The target was the plasmid stabilization system protein from Verrucomicrobiota.

Target sequence: MGGYEVFMHLTVLESVPKSGAQRQRIMNFIRSLREKPDTPGDFLDKDTSLRVRQVKIVGDYAITYWVDAPVKAVMVVDVRLADN

Starting nanobody, numbered sequentially along the chain: QVQLVESGGGLVQAGDSLRLSCAASGLTFSRSQMGWFRQAPGREREFVASISPDGGTTYGTDSVKGRFAISRDNAKNTMYLQMNSLKPEDTAVYYCAALGRDSGGGYSLYWGQGTQVTVSS

In silico complex, binder last:
């Protein structure tokens, strides 16, 4: 069992679709990080901070998160529509 | 405006090779993460491979490791996917993707129109 908590600021949560299949897929992925925080993203980004940020594409959306293993937390820091 | 244009797809036999190209404009290519995704009929679009802005780090999904190699030429604003030992299971539309950073610390994701790869037995 992963035992991680997932944290997300209310403004990030407000960027998730309000309803429908895309909301369900996004929320399912986010919830899965509680049990599988080591789920690889599609892209890794190291150029904004010392933390390795992961970007996972879910449907039409990009979800950006990073894992704080010492405190068993996953920080979801951005959810946005994939433009174009 | 960002434009990503894939080329190099086609119909080939199992065991053949293809090289896909993605030409990019309207973004700072050397600062963008780039990747390839693919979508087979009746399936969800899936990640294939990604490459860091300087080309020094690559990541590929398990089913293509050892067969596909992603690369980029920042002087030509072009990303490539070398596909070797092709299998019928690789049949899909292949999409170029670019992950650009915005000033707020988030990302903008751009897609090409796709190029068809068909691998027959």
């Amino acid at each position: 069992m992963g035992g991680y908590e997932v944290f997300m600021h209310l403004t990030v949560l407000e960027s998730v679709p309000k309803s429908g299949a895309q909301r369900q897929r996004i929320m399912n992925f986010i919830r899965s990080l509680r049990e599988k925080p080591d789920t690889p993203g599609d892209f890794l980004d190291k150029d904004t901070s010392l933390r390795v940020r992961q970007v996972k594409i879910v449907g039409d959306y990009a979800i950006t998160y990073w894992v704080d293993a010492p405190v068993k937390a996953v920080m979801v820091v951005d959810v946005r529509l994939a433009d174009n | 405006q960002v434009q990503l244009v894939e080329s190099g797809g086609g119909l080939v036999q199992a065991g053949d090779s293809l090289r896909l190209s993605c030409a990019a404009s309207g973004l700072t290519f050397s600062r963008s993460q780039m990747g390839w995704f693919r979508q087979a009929p009746g399936r969800e679009r899936e990640f294939v491979a990604s490459i860091s802005p300087d080309g020094g780090t690559t990541y590929g999904t398990d089913s293509v490791k050892g067969r596909f190699a992603i690369s980029r030429d920042n002087a030509k604003n072009t990303m490539y996917l070398q596909m070797n030992s092709l299998k019928p299971e690789d049949t899909a539309v292949y999409y170029c993707a670019a992950l650009g950073r915005d000033s707020g610390g988030g990302y903008s994701l751009y897609w090409g129109q796709g190029t068809q790869v068909t691998v027959s037995s």

Both the complexes and the binding effects described here were computed from modelled structures, not measured, and should be read as predictions throughout.

The first variant carried a single mutation, Q33E, in CDR1. In the starting design, the binder's Q33 lay against the target's F43, and its side chain hydrogen-bonded to the backbone of the target's L44. Predicted binding was essentially unchanged, and the starting design remained the best design so far. E33 lost the hydrogen bond and rested on L44 instead of F43. Further along the interface, the binder's D102 lost its salt bridge with the target's R80, while the binder's Y107 shifted its packing from the target's D45 to R80. Glutamate is close to glutamine in size but negatively charged; the contacts lost and gained may simply have offset one another.

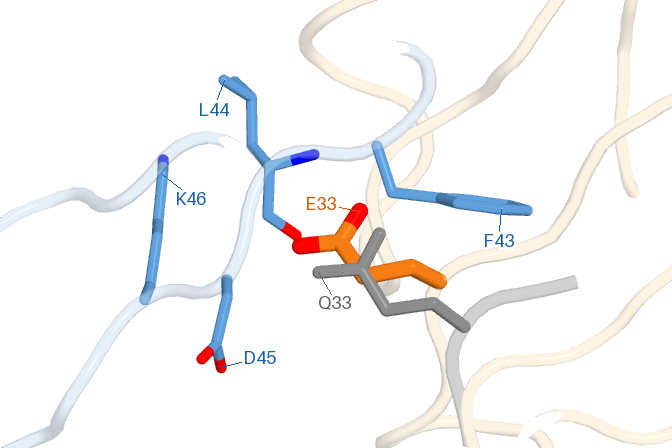
The Q33E mutation in close-up, with the old side chain in gray, the new one in orange and the target's F43, L44, D45 and K46 in blue. Here and below, any dashes link polar atoms that lie close in one sampled model; the discussion ignores those that don't recur across predictions.

The second variant combined T57S in CDR2 with R101Q and L109I in CDR3. T57 had no steady contact with the target. R101 formed a salt bridge with the target's D45 but also sat near the like-charged R53, and L109 packed against the target's I57 and A82. This variant was a better predicted binder than the starting design, so all three mutations were carried forward. Q101 kept a hydrogen bond to D45 in place of the salt bridge, I109 still packed on A82 but no longer on I57, and S57 remained without a contact. The binder's Y107 now also packed on R80, and the side chain of its W111 hydrogen-bonded to the backbone of A82. Removing a positive charge from the neighbourhood of R53 may have helped, but the three mutations came together and none can be credited alone.

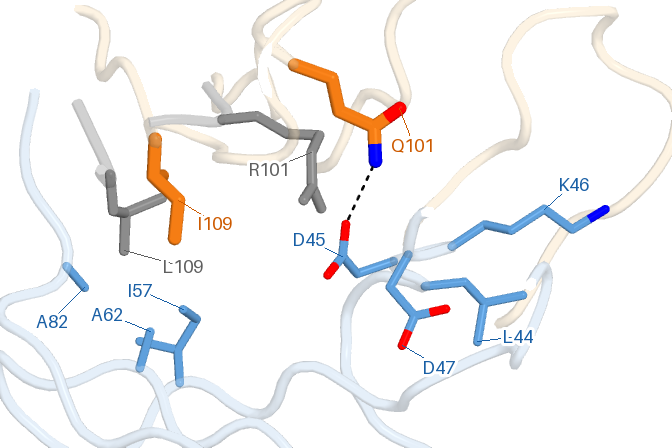
The R101Q and L109I mutations, shown with the target's L44, D45, K46, D47, I57, A62 and A82.

Next came G35N, again in CDR1. With no side chain, G35 made only marginal contact with the target's F43. The mutation was predicted to destabilize the complex, and it was not kept. N35 did gain contacts of its own, packing on F43 and hydrogen-bonding to the backbone of the target's D42. Yet the binder's S50 lost its own hydrogen bond to that backbone, F37 no longer packed on F43, and Y59 came away from the target's P40. The likely reason is that a side chain here took up space its neighbours were using.

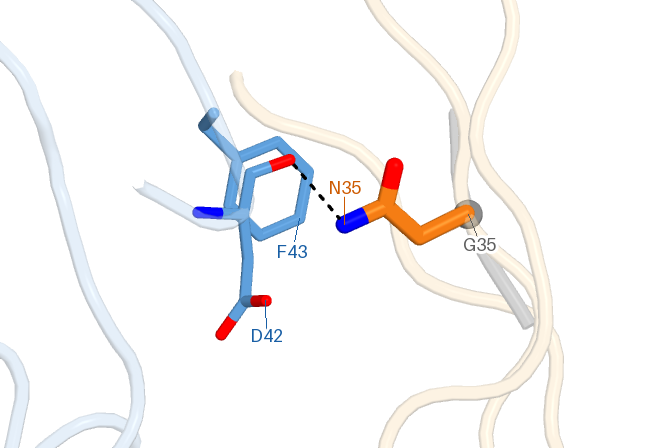
The G35N mutation beside the target's D42 and F43.

The fourth variant, Q101R, returned CDR3 position 101 to its original arginine while T57S and L109I stayed in place. Q101 had been hydrogen-bonded to the target's D45. Predicted binding was improved, and R101 became part of the best design so far. The arginine regained the salt bridge with D45 and added a side-chain hydrogen bond to the backbone of the target's K46. A positive charge facing an acidic residue probably accounts for the gain. It also suggests that the earlier improvement did not depend on glutamine at this position.

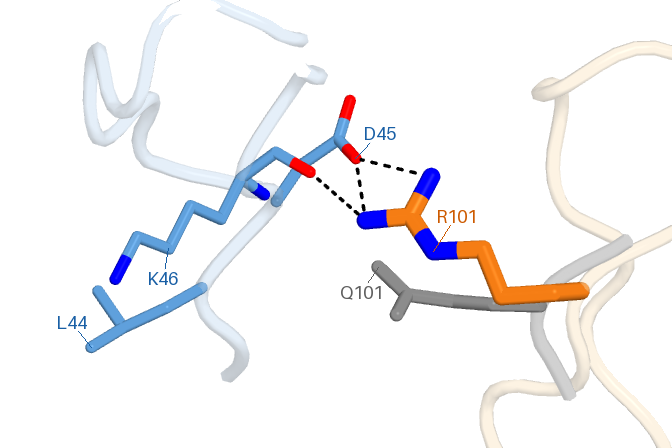
The Q101R mutation with the target's L44, D45 and K46.

L99F followed, in CDR3, where L99 packed on the target's F43. The variant was a far poorer predicted binder, and L99 was retained. The modelling did not settle on a reliable placement for the complex, so there were no new contacts to interpret. Phenylalanine is bulkier than leucine, and crowding is one possible explanation, but nothing in the model confirmed it.

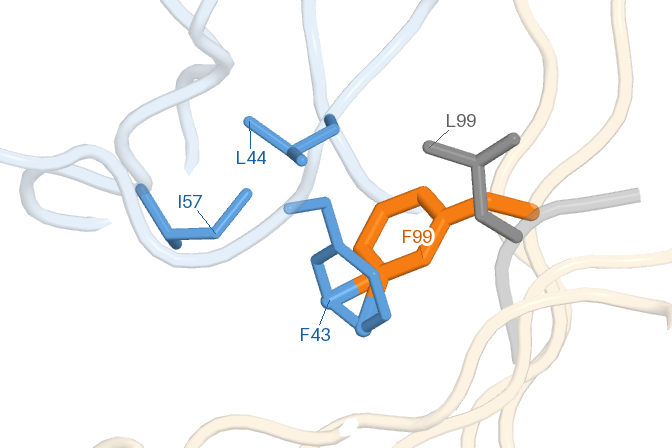
The L99F mutation with the target's F43, L44 and I57.

The sixth variant paired Q33D in CDR1 with R101H in CDR3. By this stage Q33 packed on both F43 and L44 of the target and hydrogen-bonded to the backbone of L44, while R101 held D45 and the backbone of K46. Predicted binding was reduced, and neither mutation was kept. The shorter D33 preserved the packing on F43 and the hydrogen bond but lost its packing on L44. H101 packed on D45 and hydrogen-bonded to it, without the salt bridge or the link to K46. Histidine is less reliably charged than arginine, which may have weakened the pairing with D45, though the share owed to each mutation cannot be separated.

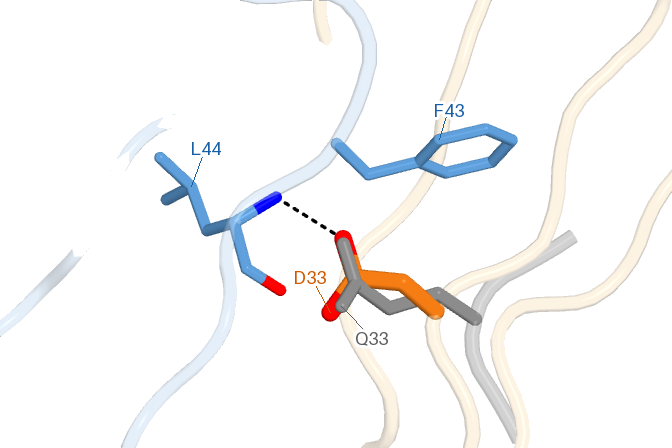
The Q33D mutation with the target's F43 and L44.

G35R and L99P were then introduced together. G35 still barely met the target's F43, and L99 still packed on it. The pair was predicted to destabilize the complex severely, and the best design so far stood. No dependable arrangement emerged from the modelling, so contacts cannot explain the result. A long, charged side chain in place of glycine and a rigid proline in CDR3 could each plausibly disturb the fit.

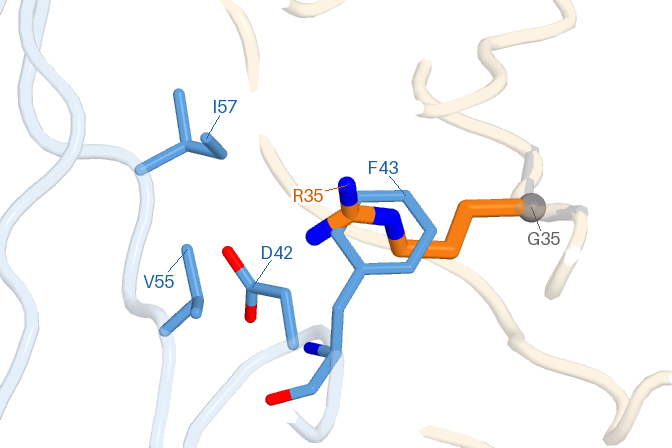
The G35R mutation, laid onto the earlier design's pose, with the target's D42, F43, V55 and I57.

The eighth variant joined Y107Q and Y110F, both in CDR3. Y107 packed on the target's D45, V55 and R80, hydrogen-bonded to T64, and made a further hydrogen bond to R80 through its own backbone; Y110 packed on N84. Predicted binding fell sharply, and both tyrosines were kept. Q107 retained the backbone hydrogen bond to R80 and formed one to D45, but its packing and the bond to T64 were gone. F110 still packed on N84. The loss of an aromatic ring at 107 is the more visible change, and so the likelier cause, but the two mutations were not tested apart.

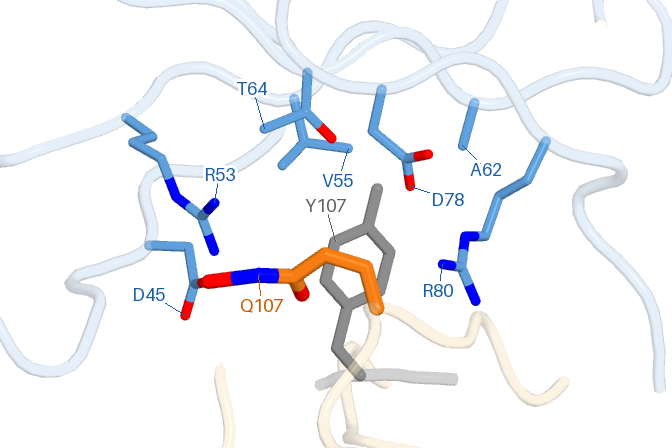
The Y107Q mutation with the target's D45, R53, V55, A62, T64, D78 and R80.

Position 107 was changed again in the next variant, L99N plus Y107W. L99 packed on the target's F43, and Y107 had the same broad set of contacts as before. This too was a much poorer predicted binder, and neither mutation was carried forward. N99 still touched F43, but W107 kept only its backbone hydrogen bond to R80. The binder's R101 lost its salt bridge with D45 and S50 no longer packed on F43, although Y59 gained packing on L44. Tryptophan is aromatic but larger than tyrosine, so it may not have fitted the same space; the polar N99 may have contributed as well.

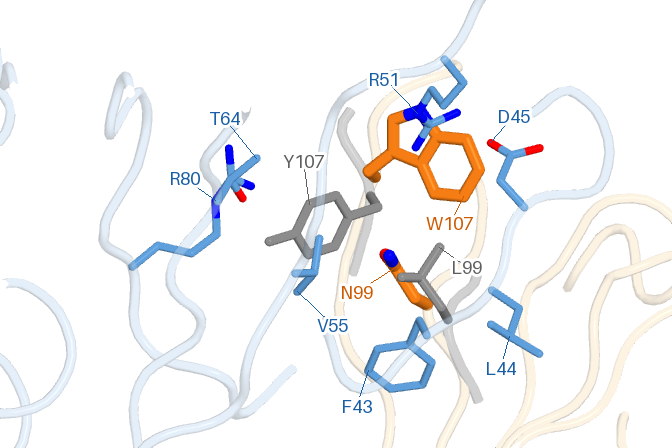
The L99N and Y107W mutations with the target's F43, L44, D45, R51, V55, T64 and R80.

The tenth variant brought together Q33E and Y107F. Q33 was packing on F43 and L44 and bonding to the backbone of L44, and Y107 spanned D45, V55, T64 and R80. The combination was predicted to destabilize the complex, leaving the best design so far in place. E33 packed only on F43. F107 kept its packing on V55 and its backbone hydrogen bond to R80, but lost the hydrogen bond to T64 and the packing on D45 and R80. The binder's S108 gained a hydrogen bond to N84. Phenylalanine lacks tyrosine's hydroxyl, which fits the loss at T64, but the change at 33 could also have played a part.

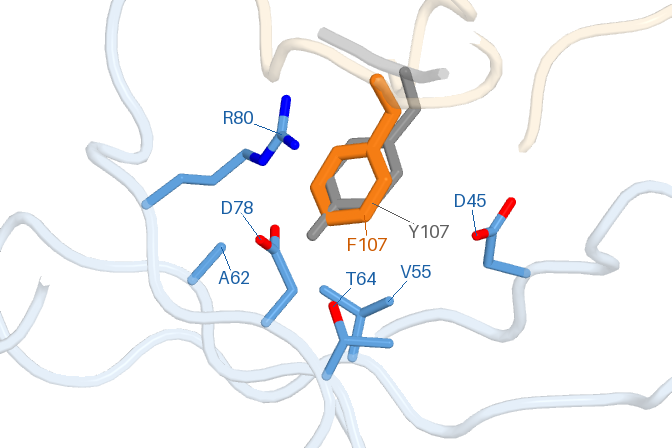
The Y107F mutation with the target's D45, V55, A62, T64, D78 and R80.

G35K and Y110R placed two positive charges in the binder, one in CDR1 and one in CDR3. G35 had only its slight contact with F43, and Y110 packed on N84. Predicted binding was greatly reduced, and both original residues stayed. No trustworthy pose was obtained, so the contacts offer no explanation. The bulk of lysine where glycine had been is a plausible contributor, but the effect of Y110R cannot be told apart from it.

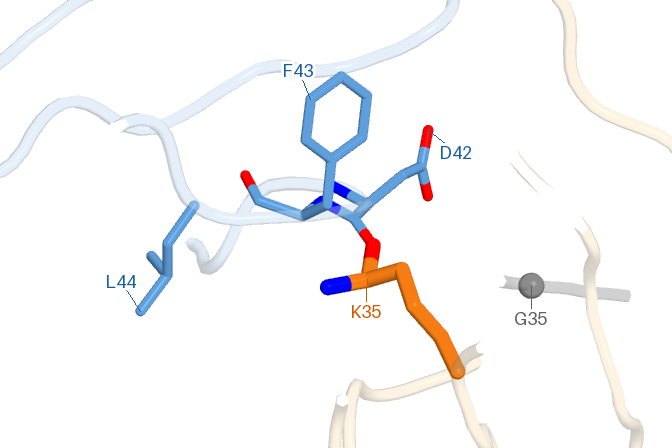
The G35K mutation with the target's D42, F43 and L44.

The twelfth variant carried Y107T and Y110M. As before, Y107 reached D45, V55, T64 and R80, while Y110 packed on N84. The pair made a poorer predicted binder, and it was set aside. T107 hydrogen-bonded to D45, packed on V55 and kept the backbone bond to R80, and M110 still packed on N84. The binder's L99 gained packing on D45 and D102 a salt bridge with R80, but R101 now lay close to the like-charged R53. Threonine is smaller than tyrosine and has no ring, so it probably covered less of the target.

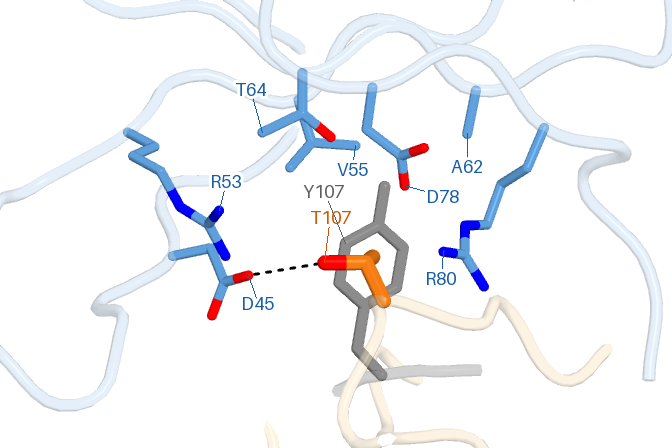
The Y107T mutation with the target's D45, R53, V55, A62, T64, D78 and R80.

Three CDR3 mutations came next: R101E, S108R and Y110K. R101 was paired with D45 and the backbone of K46, S108 had no steady contact, and Y110 packed on N84. The variant was predicted to destabilize the complex strongly, and none of the three was kept. E101 sat near the like-charged D45, and R108 near the like-charged R80, while K110 still packed on N84. The binder's D102 gained a salt bridge with R80, but Y107 lost its hydrogen bonds to T64 and R80, gaining one to D45 and packing on T64. Repulsion between like charges is the probable reason, without showing which mutation cost more.

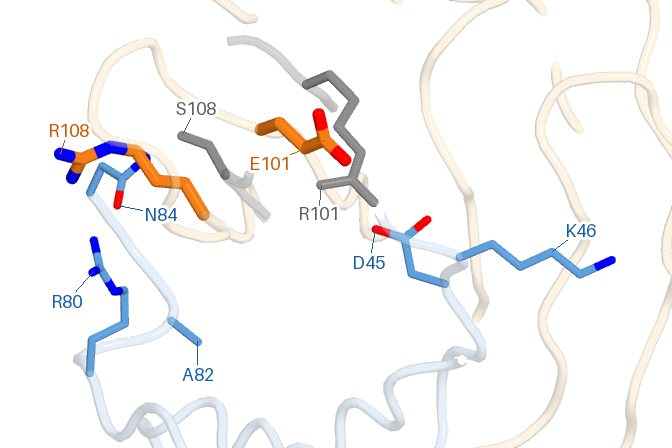
The R101E and S108R mutations with the target's D45, K46, R80, A82 and N84.

The fourteenth variant took up L99F once more, this time with G100H beside it. L99 packed on F43, and G100 had no steady contact. The pair was predicted to stabilize the complex, and both mutations were carried forward. F99 now packed on F43, L44, D45 and V55 of the target, a wider surface than leucine had covered. H100 touched nothing steadily, S50 lost its packing on F43, and R101 came near R53. The broad aromatic contact probably helped. Because L99F alone had fared so badly, the neighbouring histidine seems to matter, but the contacts do not show how.

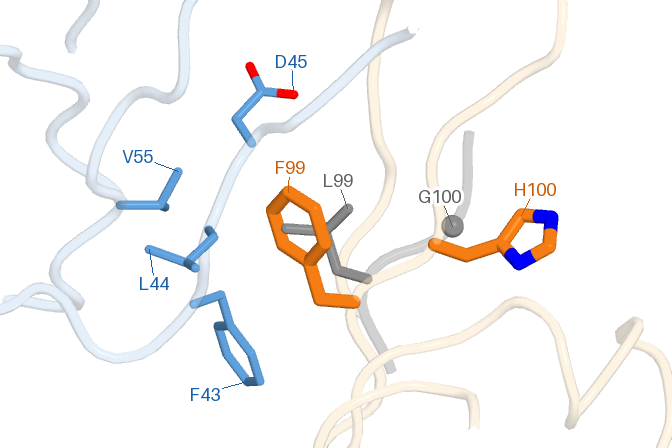
The L99F and G100H mutations with the target's F43, L44, D45 and V55.

G35V then tested a compact, nonpolar side chain in CDR1, where G35 had only grazed F43. Predicted binding was reduced, and glycine was retained. V35 packed on F43, as did the binder's I109, but S50 lost its hydrogen bond to the backbone of D42, and I109 lost a backbone-to-backbone hydrogen bond with N84. Even this modest side chain may have displaced its neighbours.

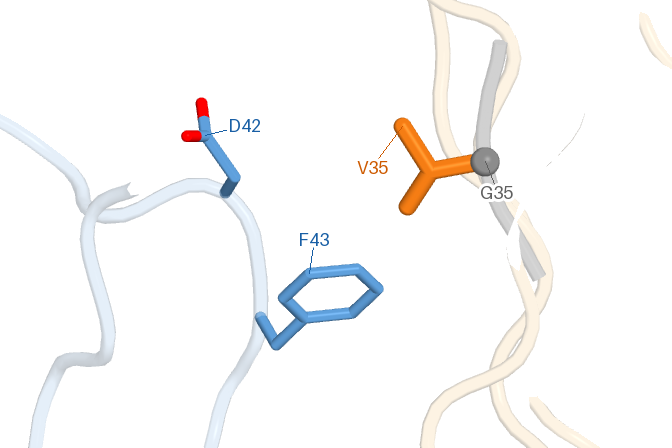
The G35V mutation with the target's D42 and F43.

The last variant repeated G35N, now alongside F99 and H100. G35 again had only a marginal contact with F43. It was a far poorer predicted binder, and the mutation was rejected. No reliable pose was found, so there were no contacts to explain the drop, though added bulk at this position remains a reasonable suspicion.

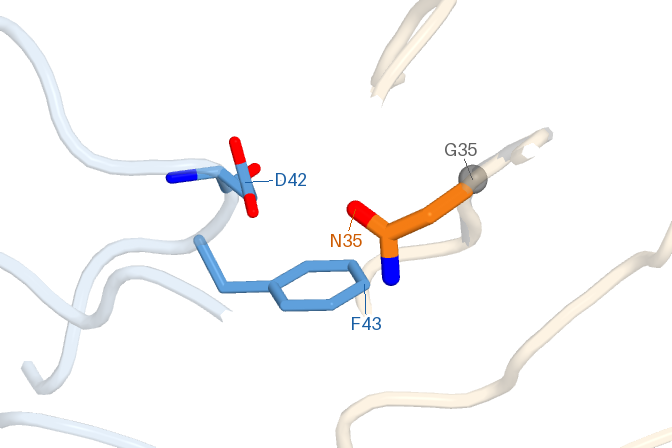
The G35N mutation, laid onto the earlier design's pose, with the target's D42 and F43.

The overall best design was therefore the fourteenth variant, which differed from the start by T57S, L99F, G100H and L109I and was a far better predicted binder.

Final nanobody: QVQLVESGGGLVQAGDSLRLSCAASGLTFSRSQMGWFRQAPGREREFVASISPDGGSTYGTDSVKGRFAISRDNAKNTMYLQMNSLKPEDTAVYYCAAFHRDSGGGYSIYWGQGTQVTVSS

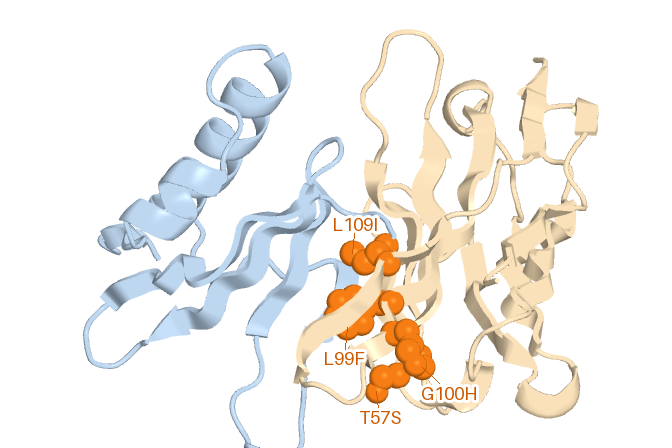
The whole final complex, with the target in pale blue, the binder in pale orange and the side chains that differ from the start as orange spheres.

Taken together, the predictions favor a binder that covers the target's exposed F43 and V55 while answering the charges around them. At 101 they favor arginine, which pairs with D45; glutamine was poorer there, and histidine and glutamate appeared only in weaker combinations. At 107 they favor tyrosine, since every variant that replaced it was poorer, though always with a second mutation present. At 99 a phenylalanine is favored only with histidine at 100. Position 35 is best left as glycine: asparagine and valine were each poorer alone, and arginine and lysine failed in combinations. Glutamine at 33 is a sound choice but not clearly essential, as glutamate was neutral by itself in the starting design. Isoleucine at 109 and serine at 57 belong to the best design, but their separate effects remain unknown. Above all, the predictions advise against bulk beside F43 at position 35, and against placing acidic groups near D45 or basic ones near R80.